User: What is the target, and where does the binder sit on it?

Reply: It is a RidA family protein from Actinomycetes. The modelled site spans a helical face and neighbouring loops, including a proline-rich stretch near the N-terminus.

User: Here is the target: MRAKFDHSGAPSPCQPLPPLPLGPYSPTVTAGGFVFVSAQAGVDPVTGEVPSGGFDQECKQAFVNLLQAVASAGASARDVVKATVLFSDAEDFPTVNAVFAEFFPDHPPARTAAVVQLMGDKRIAVDAIAVASGDATT

The starting binder is this nanobody: EVQLQASGGGLVQPGGSLRLSCAASGITSRGPPMSWYRQAPGKQREVVATILTDDITFYQDSVEGRFTISRDMAKNTVYLQMNSLKPEDTAVYFCNAVVNRGGMWIYWGQGTQVTVSS

Structure prediction before any mutation:
Amino acid sequence: MRAKFDHSGAPSPCQPLPPLPLGPYSPTVTAGGFVFVSAQAGVDPVTGEVPSGGFDQECKQAFVNLLQAVASAGASARDVVKATVLFSDAEDFPTVNAVFAEFFPDHPPARTAAVVQLMGDKRIAVDAIAVASGDATT
Amino acid sequence: EVQLQASGGGLVQPGGSLRLSCAASGITSRGPPMSWYRQAPGKQREVVATILTDDITFYQDSVEGRFTISRDMAKNTVYLQMNSLKPEDTAVYFCNAVVNRGGMWIYWGQGTQVTVSS
């Protein structure tokens, strides 16, 4: 984290949205009219910790992180055309579906959903492809 | 220059209400994601609520049903309406925004103290 919180009343002006990439990849790539978003874990981006409240909260945090990344490229949830949801326990699928519907309430994207082994303690990772927001004429 | 100014904290009795405001300046994108975080004494900063570009909202489970995050686009201001306050809601509250400035950046406002005590 390049910026530090300051108790003197003057905020450090900015920092990259954590967590930073842990390897040779970009958080987002815009190309060919699309935004590609790297998989987002269900961790609080400020602390790097999974929020309390069980899988439901971890799942929601992953979608918050995903849509924050989409927004940083100038798009929104309605611009997402494909989502991939990877989760570690098949019994969590009903929760994944409920959360998915909450974050994509209107035109839900095409979706891949799969049960996989994830790195570390993570129980979910989500990525997305969105249409880039270059159409200012509408 | 992006700047966030949080306000509206104070001392309130249990069961009371407060409304926090976070006024943003220097943000050119429309409706950036914004969040409220809080930090209680001796605890790690934690997310309280988030409002996304499409006005989709997220709440920590301990505040859902009691707190409401909202946005006034004309004033470029985000609010946190806090009802049915409990002593465990006592914390310094901070707002932030996620902004594109040659990459994804998070900007923080100053904290505002909320104290719930009888």

How should I read each step?

Reply: Each mutation is made in the template, the best design so far, and compared with it. All structures and changes in binding are computed, not measured. Numbering is sequential along each chain, without an antibody scheme.

User: Binder Y107, in CDR3, packs against target P13 and C14. Following Y107→T, how does binding compare?

Reply: It is predicted to be better, and T107 enters the template. Threonine only grazes those residues, while binder V98 gains contact with target S72 and binder M104 with target P27. Removing the bulky ring may let CDR3 settle more comfortably.

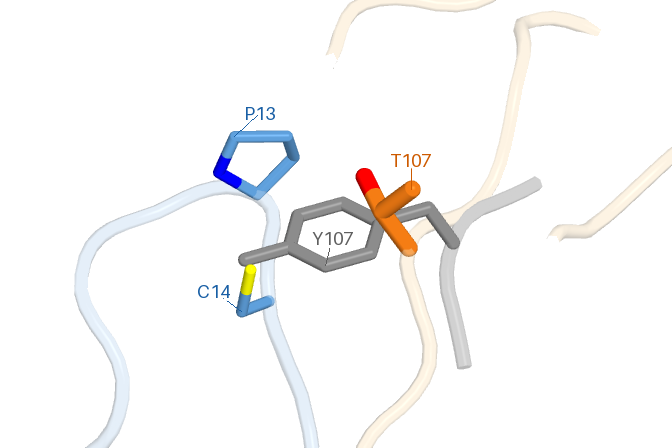
Y107→T beside target P13 and C14, with the old side chain gray, the new one orange and target residues blue. Throughout, dashed lines are the polar contacts of just the one model drawn; the discussion ignores those that don't recur across predictions.

User: With T107 only brushing target P13 and C14, is T107→V a tighter or looser binder?

Reply: Neither; predicted affinity is about the same, so threonine stays. Valine rests against target C14. Both side chains are small and branched, suggesting that size matters more here than the hydroxyl.

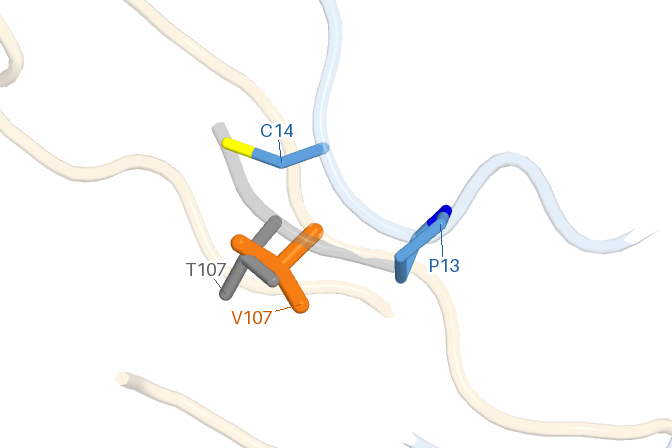
T107→V with target P13 and C14.

User: Binder F58, in CDR2, lies against target K60, Q61 and V64. Is F58→D likely to hurt?

Reply: No, the interaction probably stays the same, and the template keeps F58. Aspartate touches target K60, V64 and F103 but sits near the like charge of target E102. Attraction to the lysine may offset that repulsion and the lost ring.

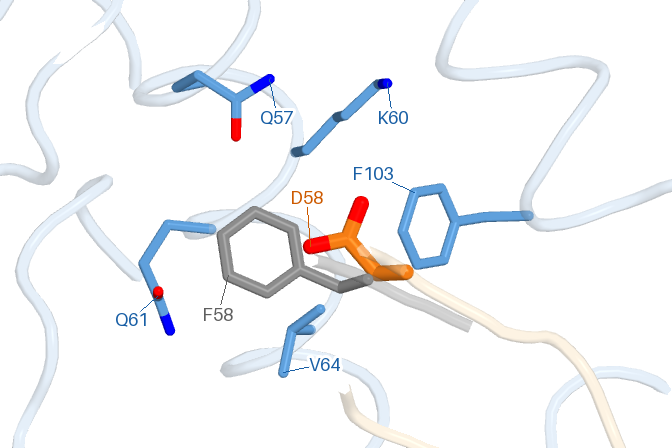
F58→D with target Q57, K60, Q61, V64 and F103.

User: Binder V99, in CDR3, makes glancing contact with target C14 and S72. Would V99→F compromise the hold?

Reply: Yes, the predicted hold weakens, so valine stays. The ring packs against target C14, but binder V98 loses target Q68 and binder F58 loses target Q61. Accommodating it may pull the binder off the helical face.

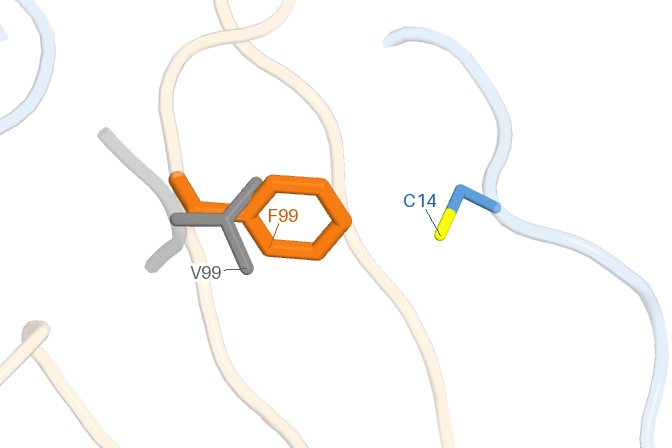
V99→F with target C14.

User: The backbone of binder Y59, in CDR2, hydrogen-bonds to target Q57. Would you keep Y59→P or drop it?

Reply: Drop it; predicted binding suffers greatly. Proline makes no lasting target contact, and binder D61 loses target G53. Proline lacks an amide hydrogen and restricts the backbone, so it probably distorts this stretch.

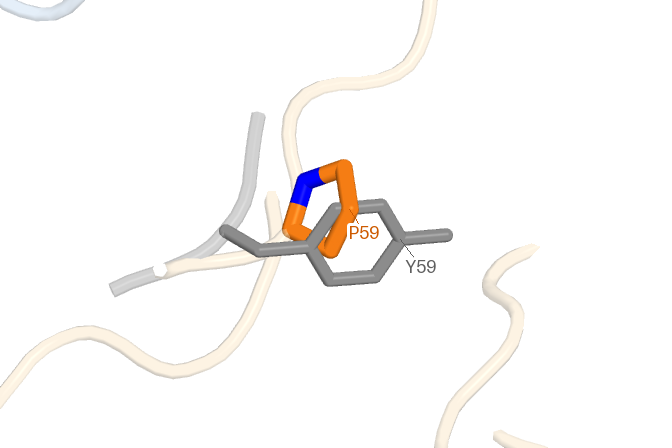
Y59→P, with no target residue close enough to draw.

User: Binder M104, in CDR3, has a backbone hydrogen bond with target L17 and packs against target L17, P27 and A69. Does M104→E raise, lower or preserve binding?

Reply: It raises predicted binding, and E104 joins the template. In this model glutamate touches target C14 instead, and binder V47 gains target P45. These contacts do not readily explain the improvement.

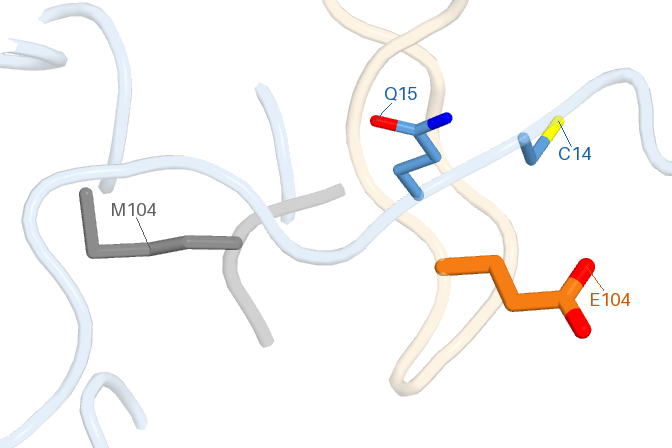
M104→E with target C14 and Q15, the old binder laid onto the new pose.

User: In this template, binder Y59 only skims target Q57. How does the binder compare after Y59→S?

Reply: It is predicted to bind comparably, so tyrosine stays. Serine skims Q57 too. The ring appears dispensable, which suggests that proline's problem lies in the backbone.

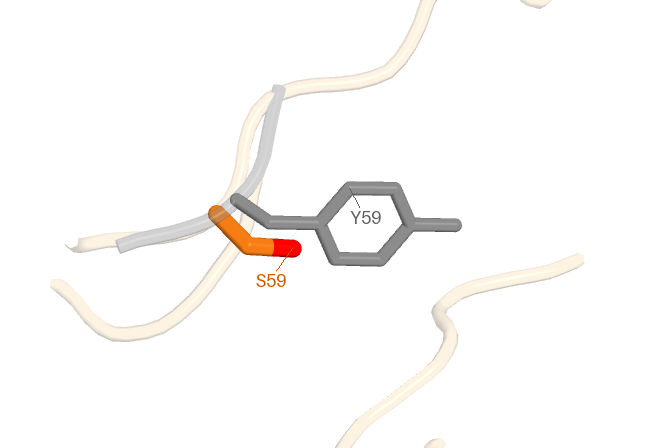
Y59→S, with no target residue near enough to show.

User: Binder V98, in CDR3, nestles against target Q68, A71 and S72. Is V98→L tighter or looser?

Reply: Much looser in the prediction, and it is discarded. Of those partners leucine retains only Q68, and the hydrogen bond from binder S35 to target Q68 disappears. The longer side chain probably pries apart a close fit against the helix.

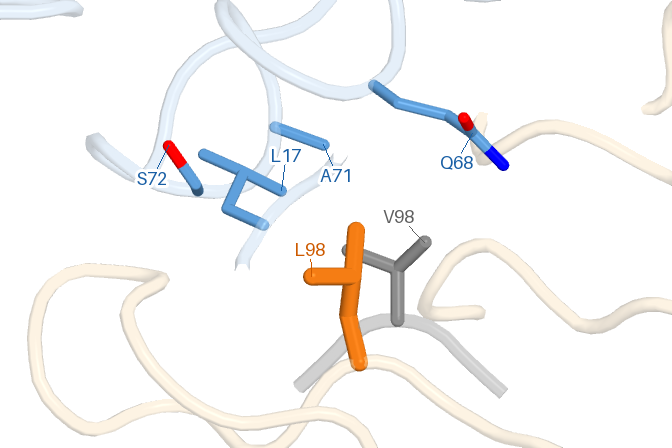
V98→L with target L17, Q68, A71 and S72.

User: Binder I106, in CDR3, forms a backbone hydrogen bond with target Q15 and touches target L17 and P18. Is I106→V likely to hurt?

Reply: No, it is predicted to help, and V106 is carried forward. Valine keeps those contacts, and both it and binder W108 now pack against target Q15. Losing one carbon may let CDR3 lie closer to the target loop.

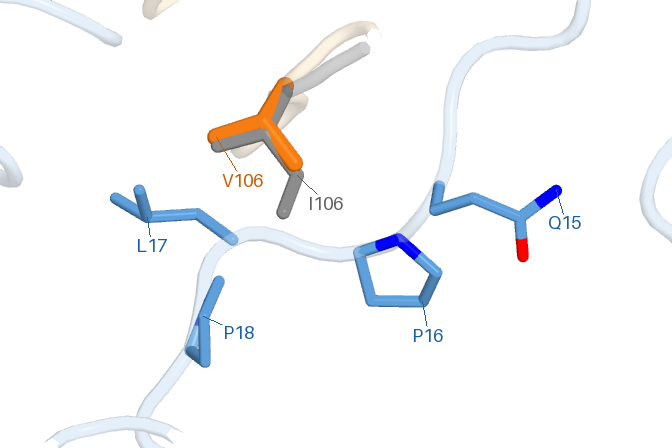
I106→V with target Q15, P16, L17 and P18.

User: Binder N100, in CDR3, rests on target G74. Would N100→W compromise the hold?

Reply: Yes, severely in the prediction, so asparagine stays. Tryptophan covers target S72, A73 and G74, but binder E104 loses the packing it has with target L17 in this template, and binder W108 loses target Q15. The large ring probably displaces the rest of CDR3.

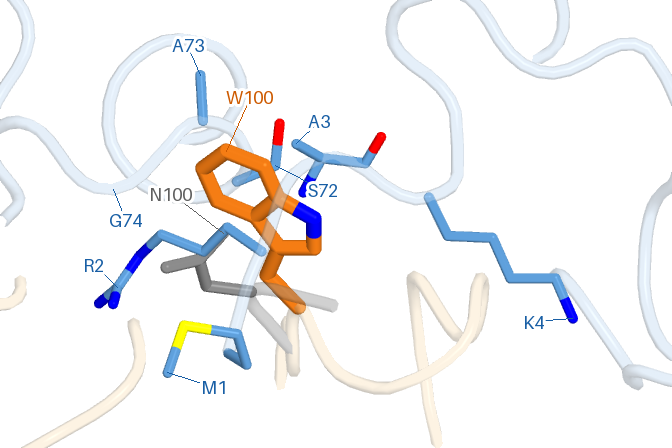
N100→W with target M1, R2, A3, K4, S72, A73 and G74.

User: Binder D54, in CDR2, lightly touches target A77 and R78. Keep D54→S or drop it?

Reply: Drop it; predicted binding is far worse. The variant cannot be placed reliably on the target. D54 forms a salt bridge with target R78 in the starting model, so its charge may matter more than the template's faint contact implies.

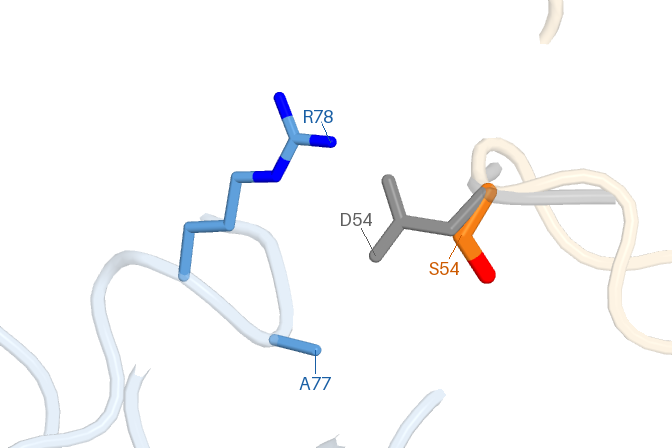
D54→S with target A77 and R78, the variant laid onto the earlier design's pose.

User: Binder I56, in CDR2, packs against target F103. Does I56→W raise, lower or preserve binding?

Reply: It sharply lowers predicted binding, so isoleucine stays. No trustworthy pose emerges to supply new contacts. Tryptophan is plausibly too large for the space beside that phenylalanine.

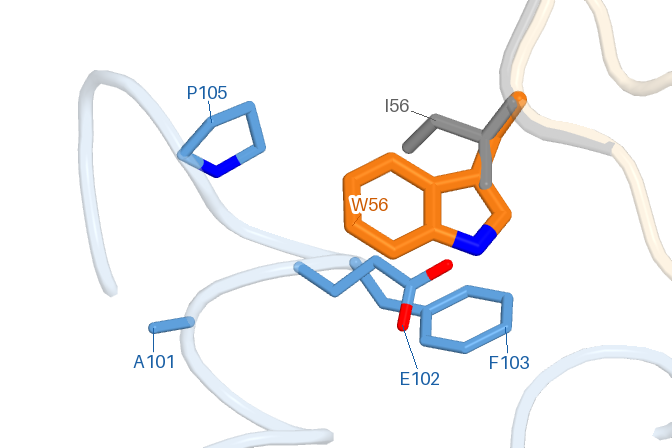
I56→W with target A101, E102, F103 and P105, the variant overlaid on the earlier design's pose.

User: Binder V98 still sits against target Q68, A71 and S72. How does binding compare following V98→W?

Reply: It is predicted to be far worse, and the template is unchanged. The model finds no convincing placement. As with leucine, the likely cause is too little room against the helix.

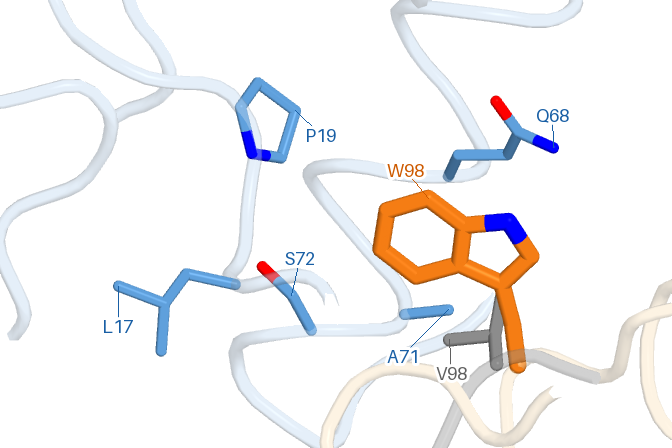
V98→W with target L17, P19, Q68, A71 and S72.

User: Starting from those same valine contacts, is V98→L tighter or looser now that the template carries V106?

Reply: Again much looser in the prediction, so V98 remains. Leucine now touches target L17, A71 and S72, while binder E104 stops packing against target L17. Both leucine models lose the bond between binder S35 and target Q68, suggesting that extra bulk disturbs this pairing.

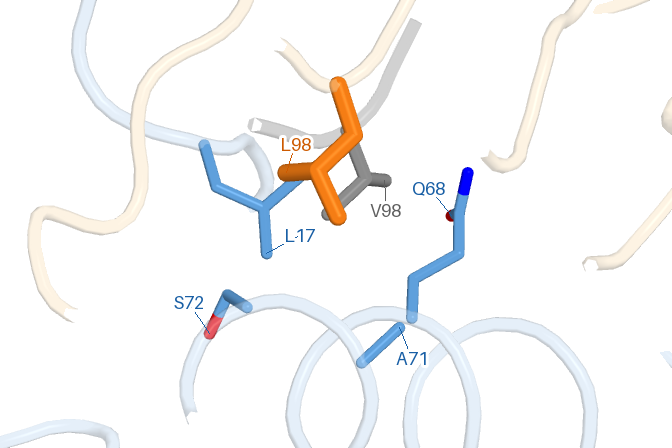
V98→L in the V106 template, with target L17, Q68, A71 and S72.

User: Binder S35, in CDR1, hydrogen-bonds to target Q68. Is S35→D likely to hurt?

Reply: Yes, it is expected to hurt badly, and serine stays. Aspartate still bonds to Q68, but binder V99 loses target C14 and binder W108 loses target Q15. Enclosing a charge in the interface may cost more than the hydrogen bond repays.

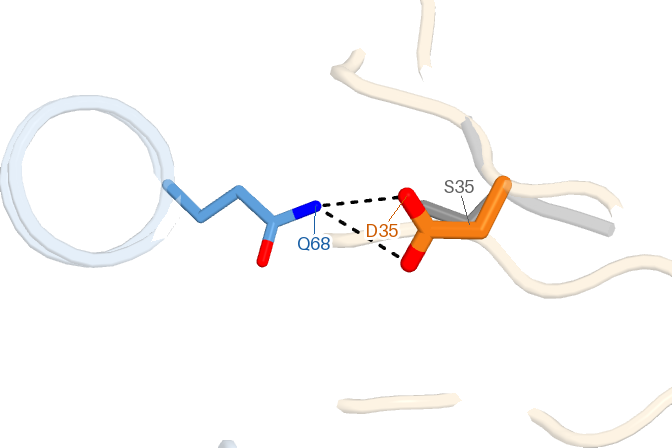
S35→D with target Q68.

User: Binder S29, in CDR1, has no consistent target contact. Would S29→Y compromise the hold?

Reply: Unlikely; the predicted hold is about the same, and the template keeps serine. Tyrosine just grazes target A71, so this position probably lies at the rim, with room to spare.

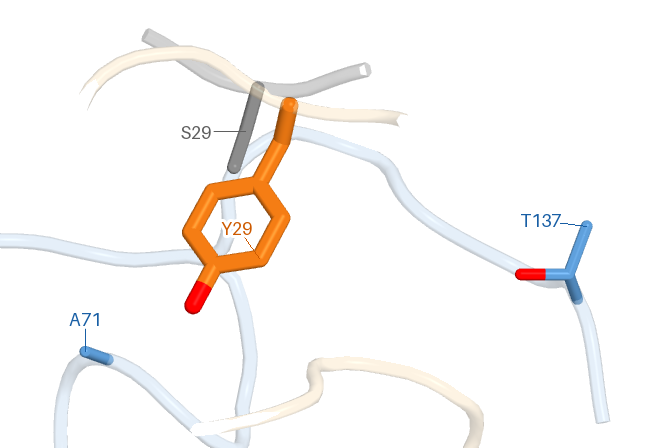
S29→Y with target A71 and T137.

User: From that same non-contacting serine, would you keep S29→R or drop it?

Reply: Either way; predicted binding hardly shifts, so the template stands. Arginine only brushes target T137, apparently finding no useful partner for its charge.

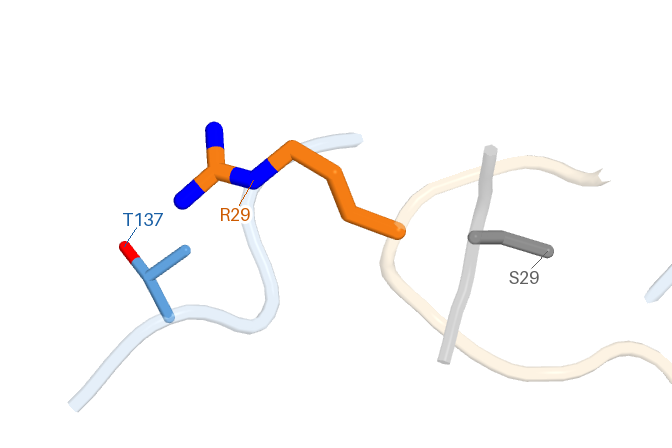
S29→R with target T137.

User: Which design comes out best overall?

Reply: The one carrying Y107→T, M104→E and I106→V, all in CDR3. It is predicted to bind far better than the starting nanobody, with a confidently modelled interface.

Its sequence is: EVQLQASGGGLVQPGGSLRLSCAASGITSRGPPMSWYRQAPGKQREVVATILTDDITFYQDSVEGRFTISRDMAKNTVYLQMNSLKPEDTAVYFCNAVVNRGGEWVTWGQGTQVTVSS

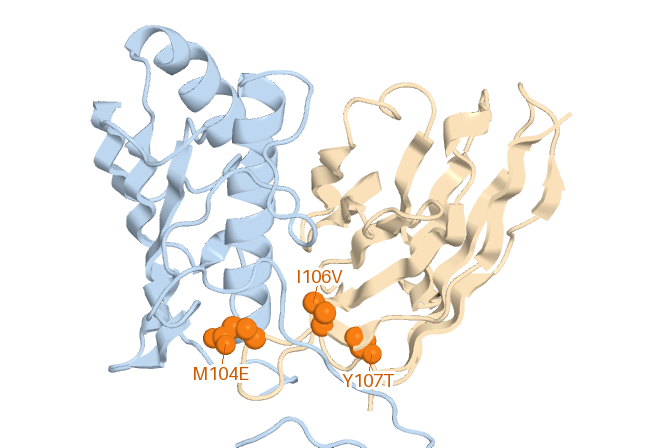
The whole final complex, with the target pale blue, the binder pale orange and the side chains that differ from the start as orange spheres.

User: What does this target want from a binder?

Reply: The predictions favor a CDR3 that lies closely along the target's proline-rich loop. In the final model, binder E104 and V106 make backbone hydrogen bonds with target L17 and Q15, respectively, and binder W105 packs against target C14, Q15 and P16. Binder E104 also hydrogen-bonds to target T28, which may account for its benefit. Small branched side chains suit binder 106 and 107: valine at the first, threonine or valine at the second.

On the helical face, they favor a compact valine at binder 98 and a small, neutral serine at binder 35, both meeting target Q68. Binder L52 and I56 supply aliphatic packing against target F103, and aspartate is preferred to serine at binder 54, near target R78. Binder 29, 58 and 59 are more forgiving.

They disfavor proline at binder 59, aspartate at 35, leucine or tryptophan at 98, and large rings at 56, 99 and 100. Extra local contact appears to be of little use when it unseats the rest of the interface.